User: An isoleucine sits amid polar and charged residues in a loop of my target, an I78 family peptidase inhibitor from Pseudomonas typographi. I have a nanobody directed at that loop.

Target: MDNQHVVQALQHLLGTTYDKTTKSTVTELTGRTRVVGPNDITTREFDLQRVHVRVGAQGRIEAITFG

Starting nanobody: QVQLVESGGGSVQAGGSLRLSCAASGTTLSDYIFGWFRQAPGKEREGVAALVPRYGSTYYADSVKGRFTVSLDNAKNTVYLQMNSLKPEDTALYYCAAIKYSPDFILSVGSIDYWGQGTQVTVSA

In silico complex, binder last:
Amino acid sequence: MDNQHVVQALQHLLGTTYDKTTKSTVTELTGRTRVVGPNDITTREFDLQRVHVRVGAQGRIEAITFG
Amino acid sequence: QVQLVESGGGSVQAGGSLRLSCAASGTTLSDYIFGWFRQAPGKEREGVAALVPRYGSTYYADSVKGRFTVSLDNAKNTVYLQMNSLKPEDTALYYCAAIKYSPDFILSVGSIDYWGQGTQVTVSA
């Protein structure tokens, strides 16, 4: 599944609350195993397979990005 | 089996400094990536810093960059977290954590292979 299809598969998560199940949901929907959440520390390396779940101040998912 | 024991926690006034220690046993440091996490009451446990002993690389959460420094003493098999310019918001239970080395690591609560028991840091205004 390429990144355009990953965004499409995850569109319904935008605006919802990020919680402990969000990473597993992303993996189930996309097959991507490298998912970065708001409380994680990760390398600064560029990896297009790595899915970033961007979360706003109210805890809602605002964007899905890659890198 | 890897064991991690934290020490060095305590109470300080805002602007103060503390150094936390994480003594590792049962492994060679270069086989792992070490991290510090913290958990304030009512909040989720969050990553603070990471150190890759194999290369000496360090990584920090934005909230602590420039104030906290993670370092290593190979002779003592110990990882340190130097915390300077402490703020009341840094008050939390601090945990040492380890995962097996990977060049593309993601240090997250769900991926940790070994946890320490935690050491309390309290910063008063």
């Amino acid at each position: 599944m390429d990144n355009q299809h990953v965004v499409q598969a995850l569109q319904h998560l935008l605006g919802t609350t990020y919680d402990k199940t969000t990473k597993s949901t992303v993996t189930e929907l996309t097959g991507r195993t490298r998912v970065v959440g708001p409380n994680d520390i990760t390398t600064r390396e560029f990896d297009l397979q790595r899915v970033h779940v961007r979360v706003g101040a109210q805890g809602r998912i605002e964007a899905i990005t890659f890198g | 089996q890897v064991q991690l024991v934290e020490s060095g926690g305590g109470s300080v006034q805002a602007g103060g400094s503390l150094r936390l220690s994480c003594a590792a046993s049962g492994t060679t440091l270069s086989d792992y990536i070490f991290g510090w996490f913290r958990q304030a009451p009512g909040k989720e446990r969050e990553g603070v810093a990471a150190l890759v002993p194999r290369y000496g690389s360090t990584y920090y959460a934005d909230s602590v960059k420039g104030r906290f420094t993670v370092s290593l003493d190979n002779a003592k098999n110990t990882v340190y977290l130097q915390m300077n310019s402490l703020k009341p918001e840094d008050t939390a239970l601090y945990y040492c954590a380890a995962i097996k080395y990977s060049p593309d690591f993601i240090l997250s609560v769900g991926s940790i292979d070994y946890w320490g028991q935690g050491t309390q840091v309290t910063v008063s205004a």

How do the two meet?

Advisor: All structures and effects on binding here are computed predictions, not measurements. Numbering runs sequentially along each chain. The nanobody's CDR3 lies along target D40 to T43, which includes that isoleucine, I41, and reaches target R34 and K23. Its CDR2 residue Y59 rests on target T43, while framework E46 and G47 meet target N39.

User: Does G110E, in the nanobody's CDR3, disrupt association with the target?

Advisor: No, association is predicted to improve. The glycine has no steady contact, whereas the glutamate forms a salt bridge with target K23, which probably outweighs its proximity to the negative target D40. An unfavorable approach between nanobody K65 and target R44 also disappears. This candidate becomes the parent sequence, the basis for comparison and further changes.

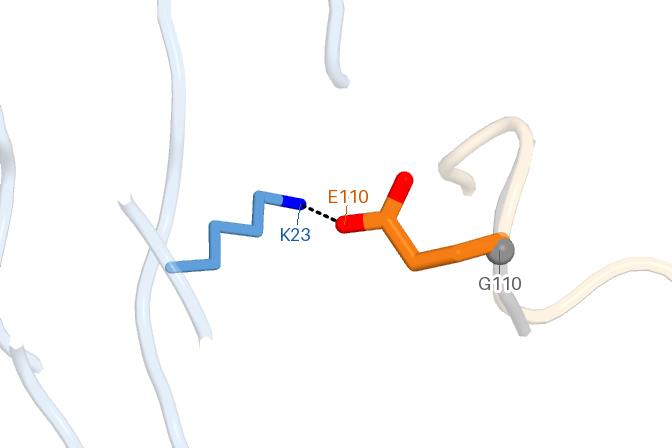
G110E beside target K23, with the old side chain gray, the new one orange and target residues blue. Each close-up shows one of several predicted models, with close polar atoms joined by dashes; some don't hold up in repeat predictions, and the text doesn't count them.

User: Is binding enhanced by D104S with I106V, both in CDR3?

Advisor: No, it is predicted to fall sharply. In the parent sequence, D104 rests against target R34 and makes a backbone hydrogen bond to it, while I106 touches target R34, V36, D40 and T42. The candidate has no reliable pose, so neither change can be singled out.

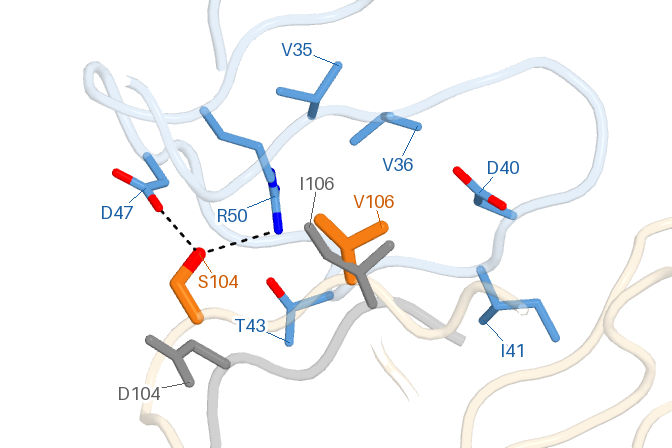
I106V and D104S, with target residues including V36, D40 and T43.

User: Suppose S108K were present. Would the nanobody become a poorer binder?

Advisor: Yes, a much poorer one is predicted. The small CDR3 serine sits against target D40, and with lysine no convincing complex forms. Although lysine could pair with an aspartate, it may be too long here, or repelled by target K23.

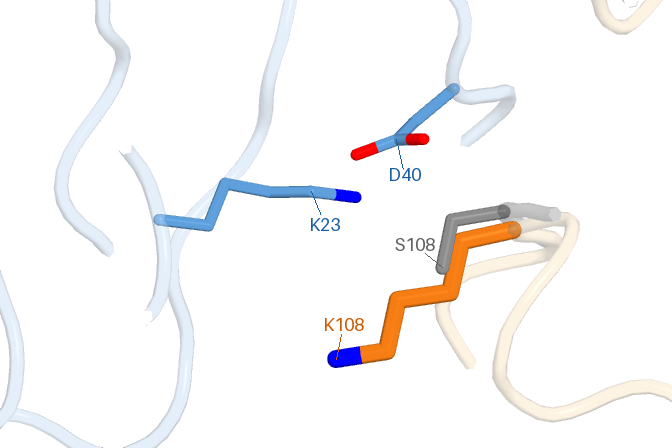
S108K with target K23 and D40.

User: If the parent sequence acquires I106T, L107V and S111D in CDR3, which way does binding move?

Advisor: Steeply downward, by the prediction. Besides altering I106, this replaces L107, which lies against target I41 and shares a backbone hydrogen bond with it. S111 has no lasting contact. The candidate's placement is too uncertain to show which change matters.

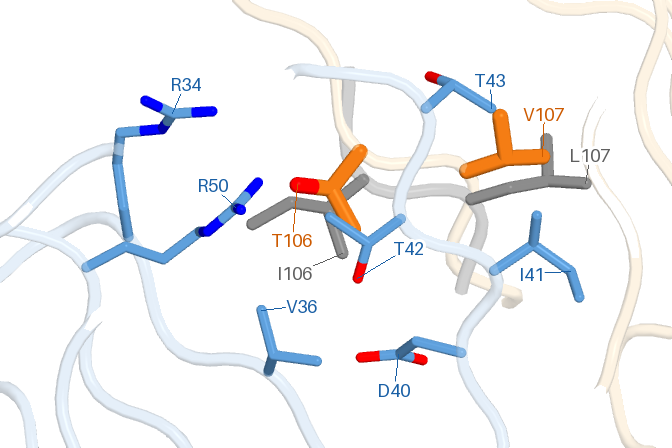
I106T and L107V, with target residues including V36, I41 and T42.

User: Does D31N disrupt association?

Advisor: No, computed association is essentially unaffected. Neither residue at this CDR1 position keeps contact with the target, so the charge probably matters little. The parent sequence stays.

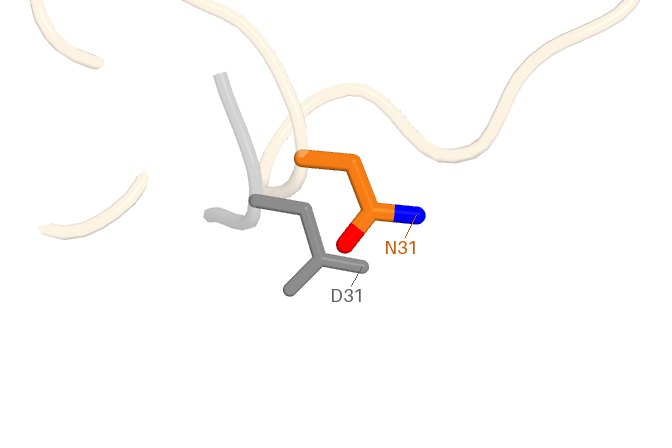
D31N, with no target residue close enough to draw.

User: Is binding enhanced by D104N with L107S?

Advisor: No, it is expected to drop greatly, and no dependable pose emerges. Asparagine removes a negative charge beside target R34, while serine removes the hydrophobic side chain covering target I41. Either could contribute.

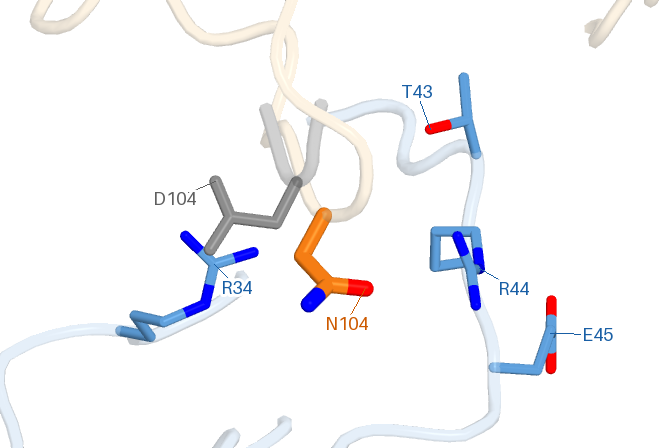
D104N with target R34, T43, R44 and E45.

User: Suppose F105L, I106W and L107T were present. Would it be a poorer binder?

Advisor: Yes, far poorer in the prediction. F105 normally lies against target T42 and T43. This candidate removes that ring, adds bulk at 106 and shortens the partner of target I41. Reshaping three adjacent CDR3 residues may spoil the fit, and the model finds no settled arrangement.

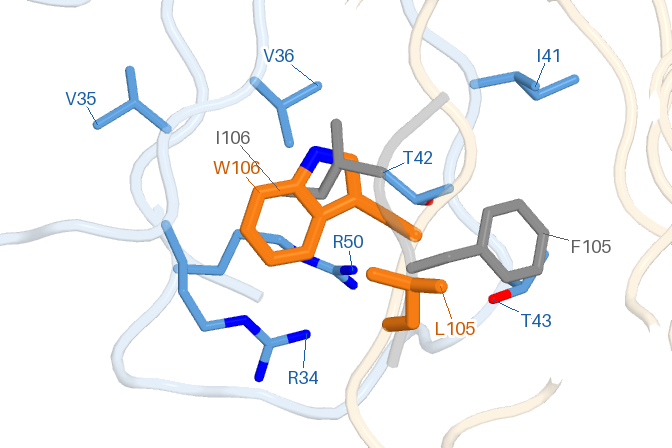
I106W and F105L, with target residues including R34, V36 and T43.

User: With F34M, I99L and I106T in the nanobody, which way does binding move?

Advisor: Upward, the model predicts. Positions 34 in CDR1 and 99 in CDR3 have no steady target contact before or after. T106 gives up the isoleucine's contacts with target R34 and V36, stays against D40 and T42, and adds a hydrogen bond to T42. Nanobody Y59 also gains contact with target I41, and F105 a backbone hydrogen bond to target T42.

A hydroxyl plausibly suits this polar loop, but the credit belongs to the set, especially as I106T fares badly alongside L107V and S111D. All three changes enter the parent sequence.

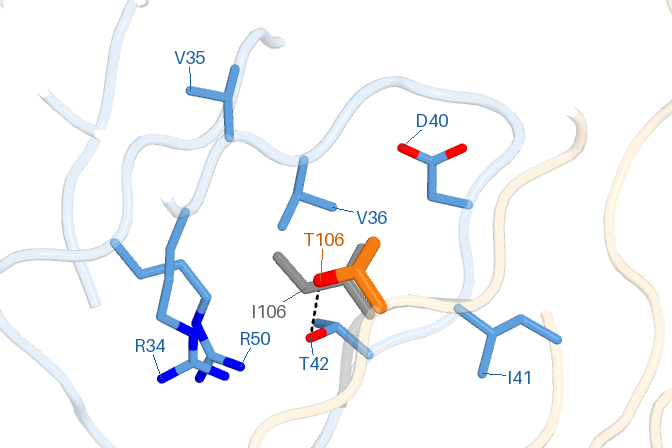
I106T, with target residues including V36, D40 and T42.

User: Does E110Q disrupt association?

Advisor: Yes, predicted association weakens. The salt bridge to target K23 is lost, and glutamine only grazes target K20 and K23. Since the two side chains are similar in size, the charge appears to matter.

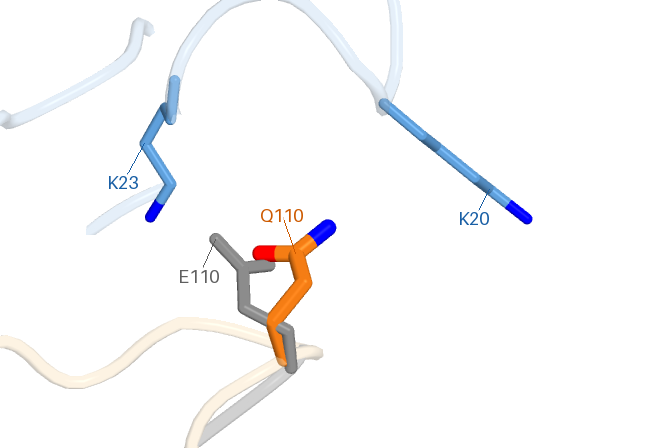
E110Q with target K20 and K23.

User: Is binding enhanced by I33V?

Advisor: Yes, it is predicted to be. Neither side chain at this CDR1 position has a steady target contact, so the contacts leave the gain unexplained. The change joins the parent sequence.

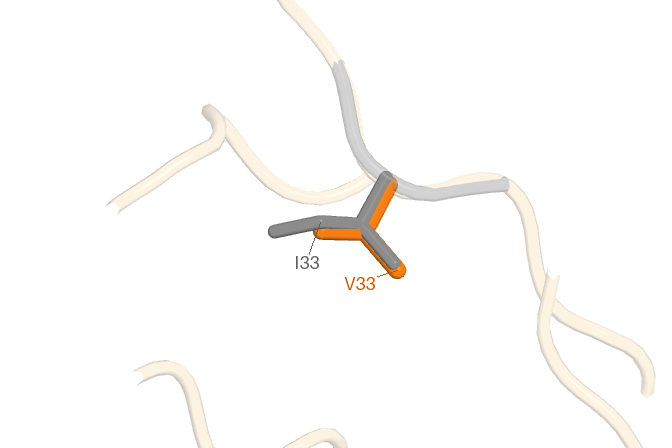
I33V, with no target residue near enough to show.

User: Suppose F105Q were present. Would it be a poorer binder?

Advisor: Yes, the prediction is much poorer, with no trustworthy pose. F105 rests on target T43 and makes a backbone hydrogen bond to T42. Glutamine has the same backbone, so the loss probably reflects the ring's role in covering the target or shaping CDR3.

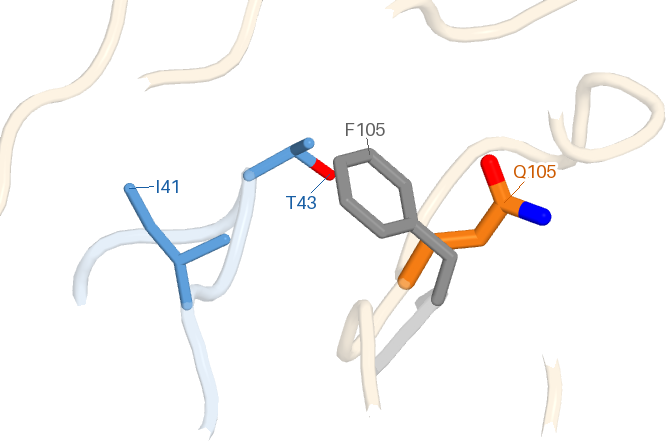
F105Q with target I41 and T43.

User: If the parent sequence acquires Y59L, which way does binding move?

Advisor: Far downward, the model suggests. The CDR2 tyrosine spans target I41, T43 and R44. Leucine keeps I41 and R44 but misses T43, and nanobody T106 no longer nestles against target T42. The broad ring seems to support the neighboring fit too.

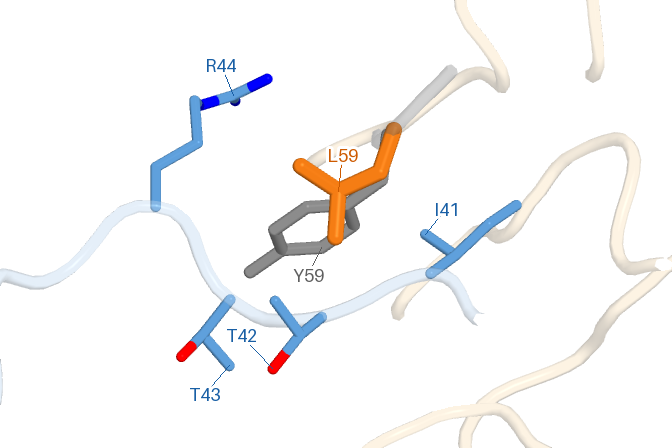
Y59L with target I41, T42, T43 and R44.

User: Does S57T with D104Q disrupt association?

Advisor: No, the pair is predicted to promote it. Position 57 in CDR2 stays without steady contact, and Q104 keeps the aspartate's backbone hydrogen bond and side-by-side contact with target R34. Shedding a negative charge near target E45 might help, but the contacts do not explain the gain or separate the changes. Both enter the parent sequence.

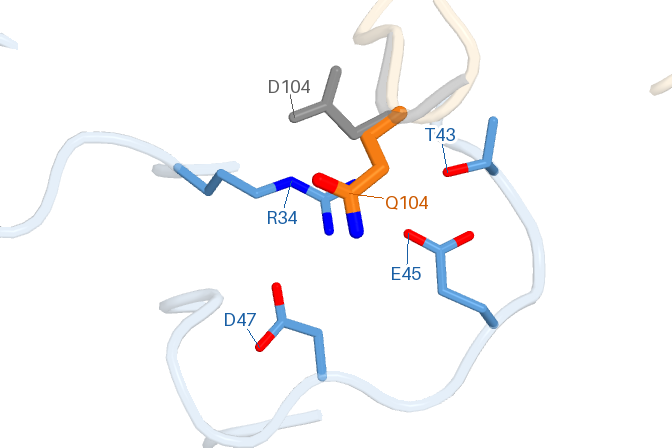
D104Q with target R34, T43, E45 and D47.

User: Is binding enhanced by T58L, F105L and T106S?

Advisor: No, computed binding is greatly diminished, and the pose is unresolved. In the parent sequence, T58 in CDR2 makes a backbone hydrogen bond to target R44, F105 covers target T43, and T106 hydrogen-bonds to target T42. Losing the ring is a plausible cause, given F105Q, though the other changes may contribute.

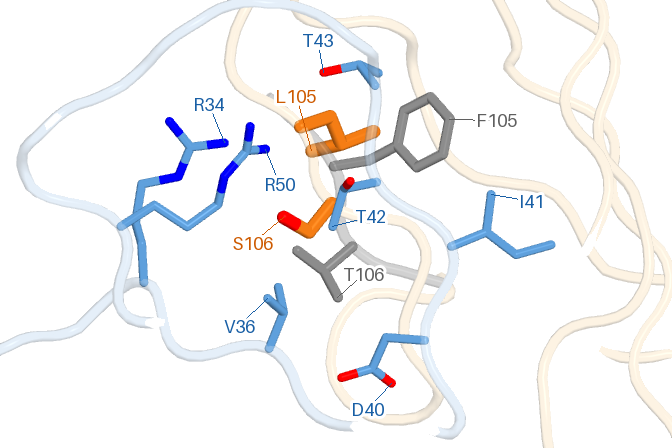
T106S and F105L, with target residues including D40, T42 and T43.

User: Suppose F105V, T106R and L107S were present. Would it be a poorer binder?

Advisor: Yes, it is expected to be far poorer. The side chains facing target T43 and I41 both shrink, and a long arginine replaces the compact threonine beside target D40 and T42. With no credible pose, their effects cannot be told apart.

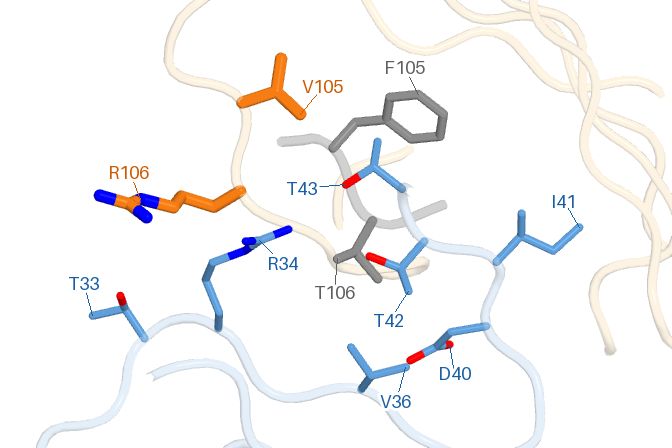
T106R and F105V laid onto the earlier design's pose, with target residues including D40, T42 and T43.

User: With S108N, which way does binding move?

Advisor: Sharply downward, as modelled. Asparagine touches target D40 just as serine does, so the contacts do not account for the drop. Taken with S108K, it suggests little tolerance for a larger residue.

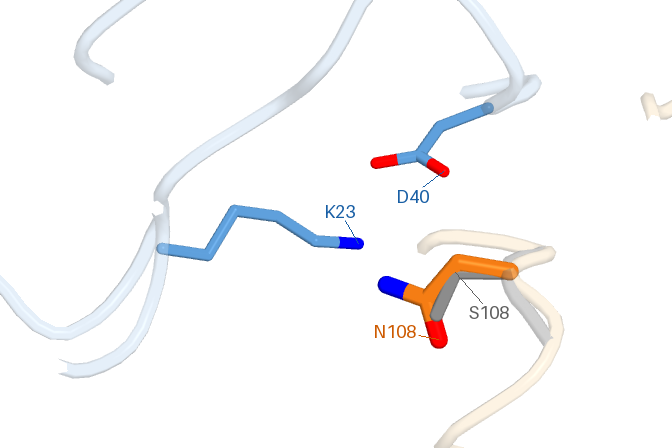
S108N with target K23 and D40.

User: Does Q104G with L107V and E110D disrupt association?

Advisor: Yes, severely, according to the prediction. G104 keeps the backbone hydrogen bond to target R34 but no longer rests against it. V107 retains both of leucine's interactions with target I41. D110 loses the salt bridge and only brushes target K20 and K23, probably because it is too short. No single change can be blamed.

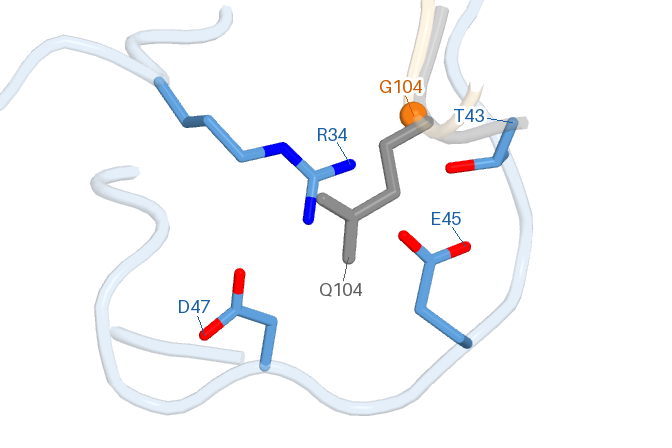
Q104G with target R34, T43, E45 and D47.

User: Which design is best overall?

Advisor: The one carrying I33V, F34M, S57T, I99L, D104Q, I106T and G110E. Its modelled interface is confident, and it is predicted to bind far better than the start.

Final nanobody: QVQLVESGGGSVQAGGSLRLSCAASGTTLSDYVMGWFRQAPGKEREGVAALVPRYGTTYYADSVKGRFTVSLDNAKNTVYLQMNSLKPEDTALYYCAALKYSPQFTLSVESIDYWGQGTQVTVSA

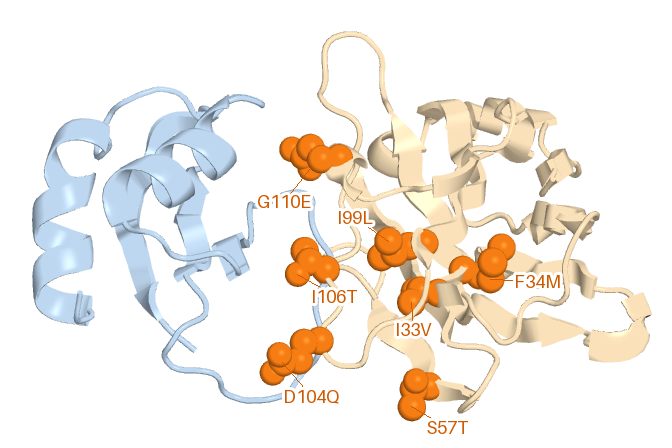
The whole final complex, with the target pale blue, the nanobody pale orange and side chains that differ from the start as orange spheres.

User: What does this target want from a binder?

Advisor: The predictions favor a CDR3 that follows the target's D40 to T43 stretch, with backbone hydrogen bonds to I41, T42 and R34, supported by CDR2 at target R44 and the framework at target N39. The clearest side-chain preferences on the nanobody are aromatic rings at 59 and 105 against target T43, a small serine at 108 beside target D40, and glutamate at 110 reaching target K23.

Evidence from combined changes also favors glutamine at 104 against target R34, threonine at 106 bonding to target T42, and leucine at 107 over target I41. The predictions argue against replacing either ring, enlarging 108, neutralizing 110, or reshaping several of the central CDR3 residues at once.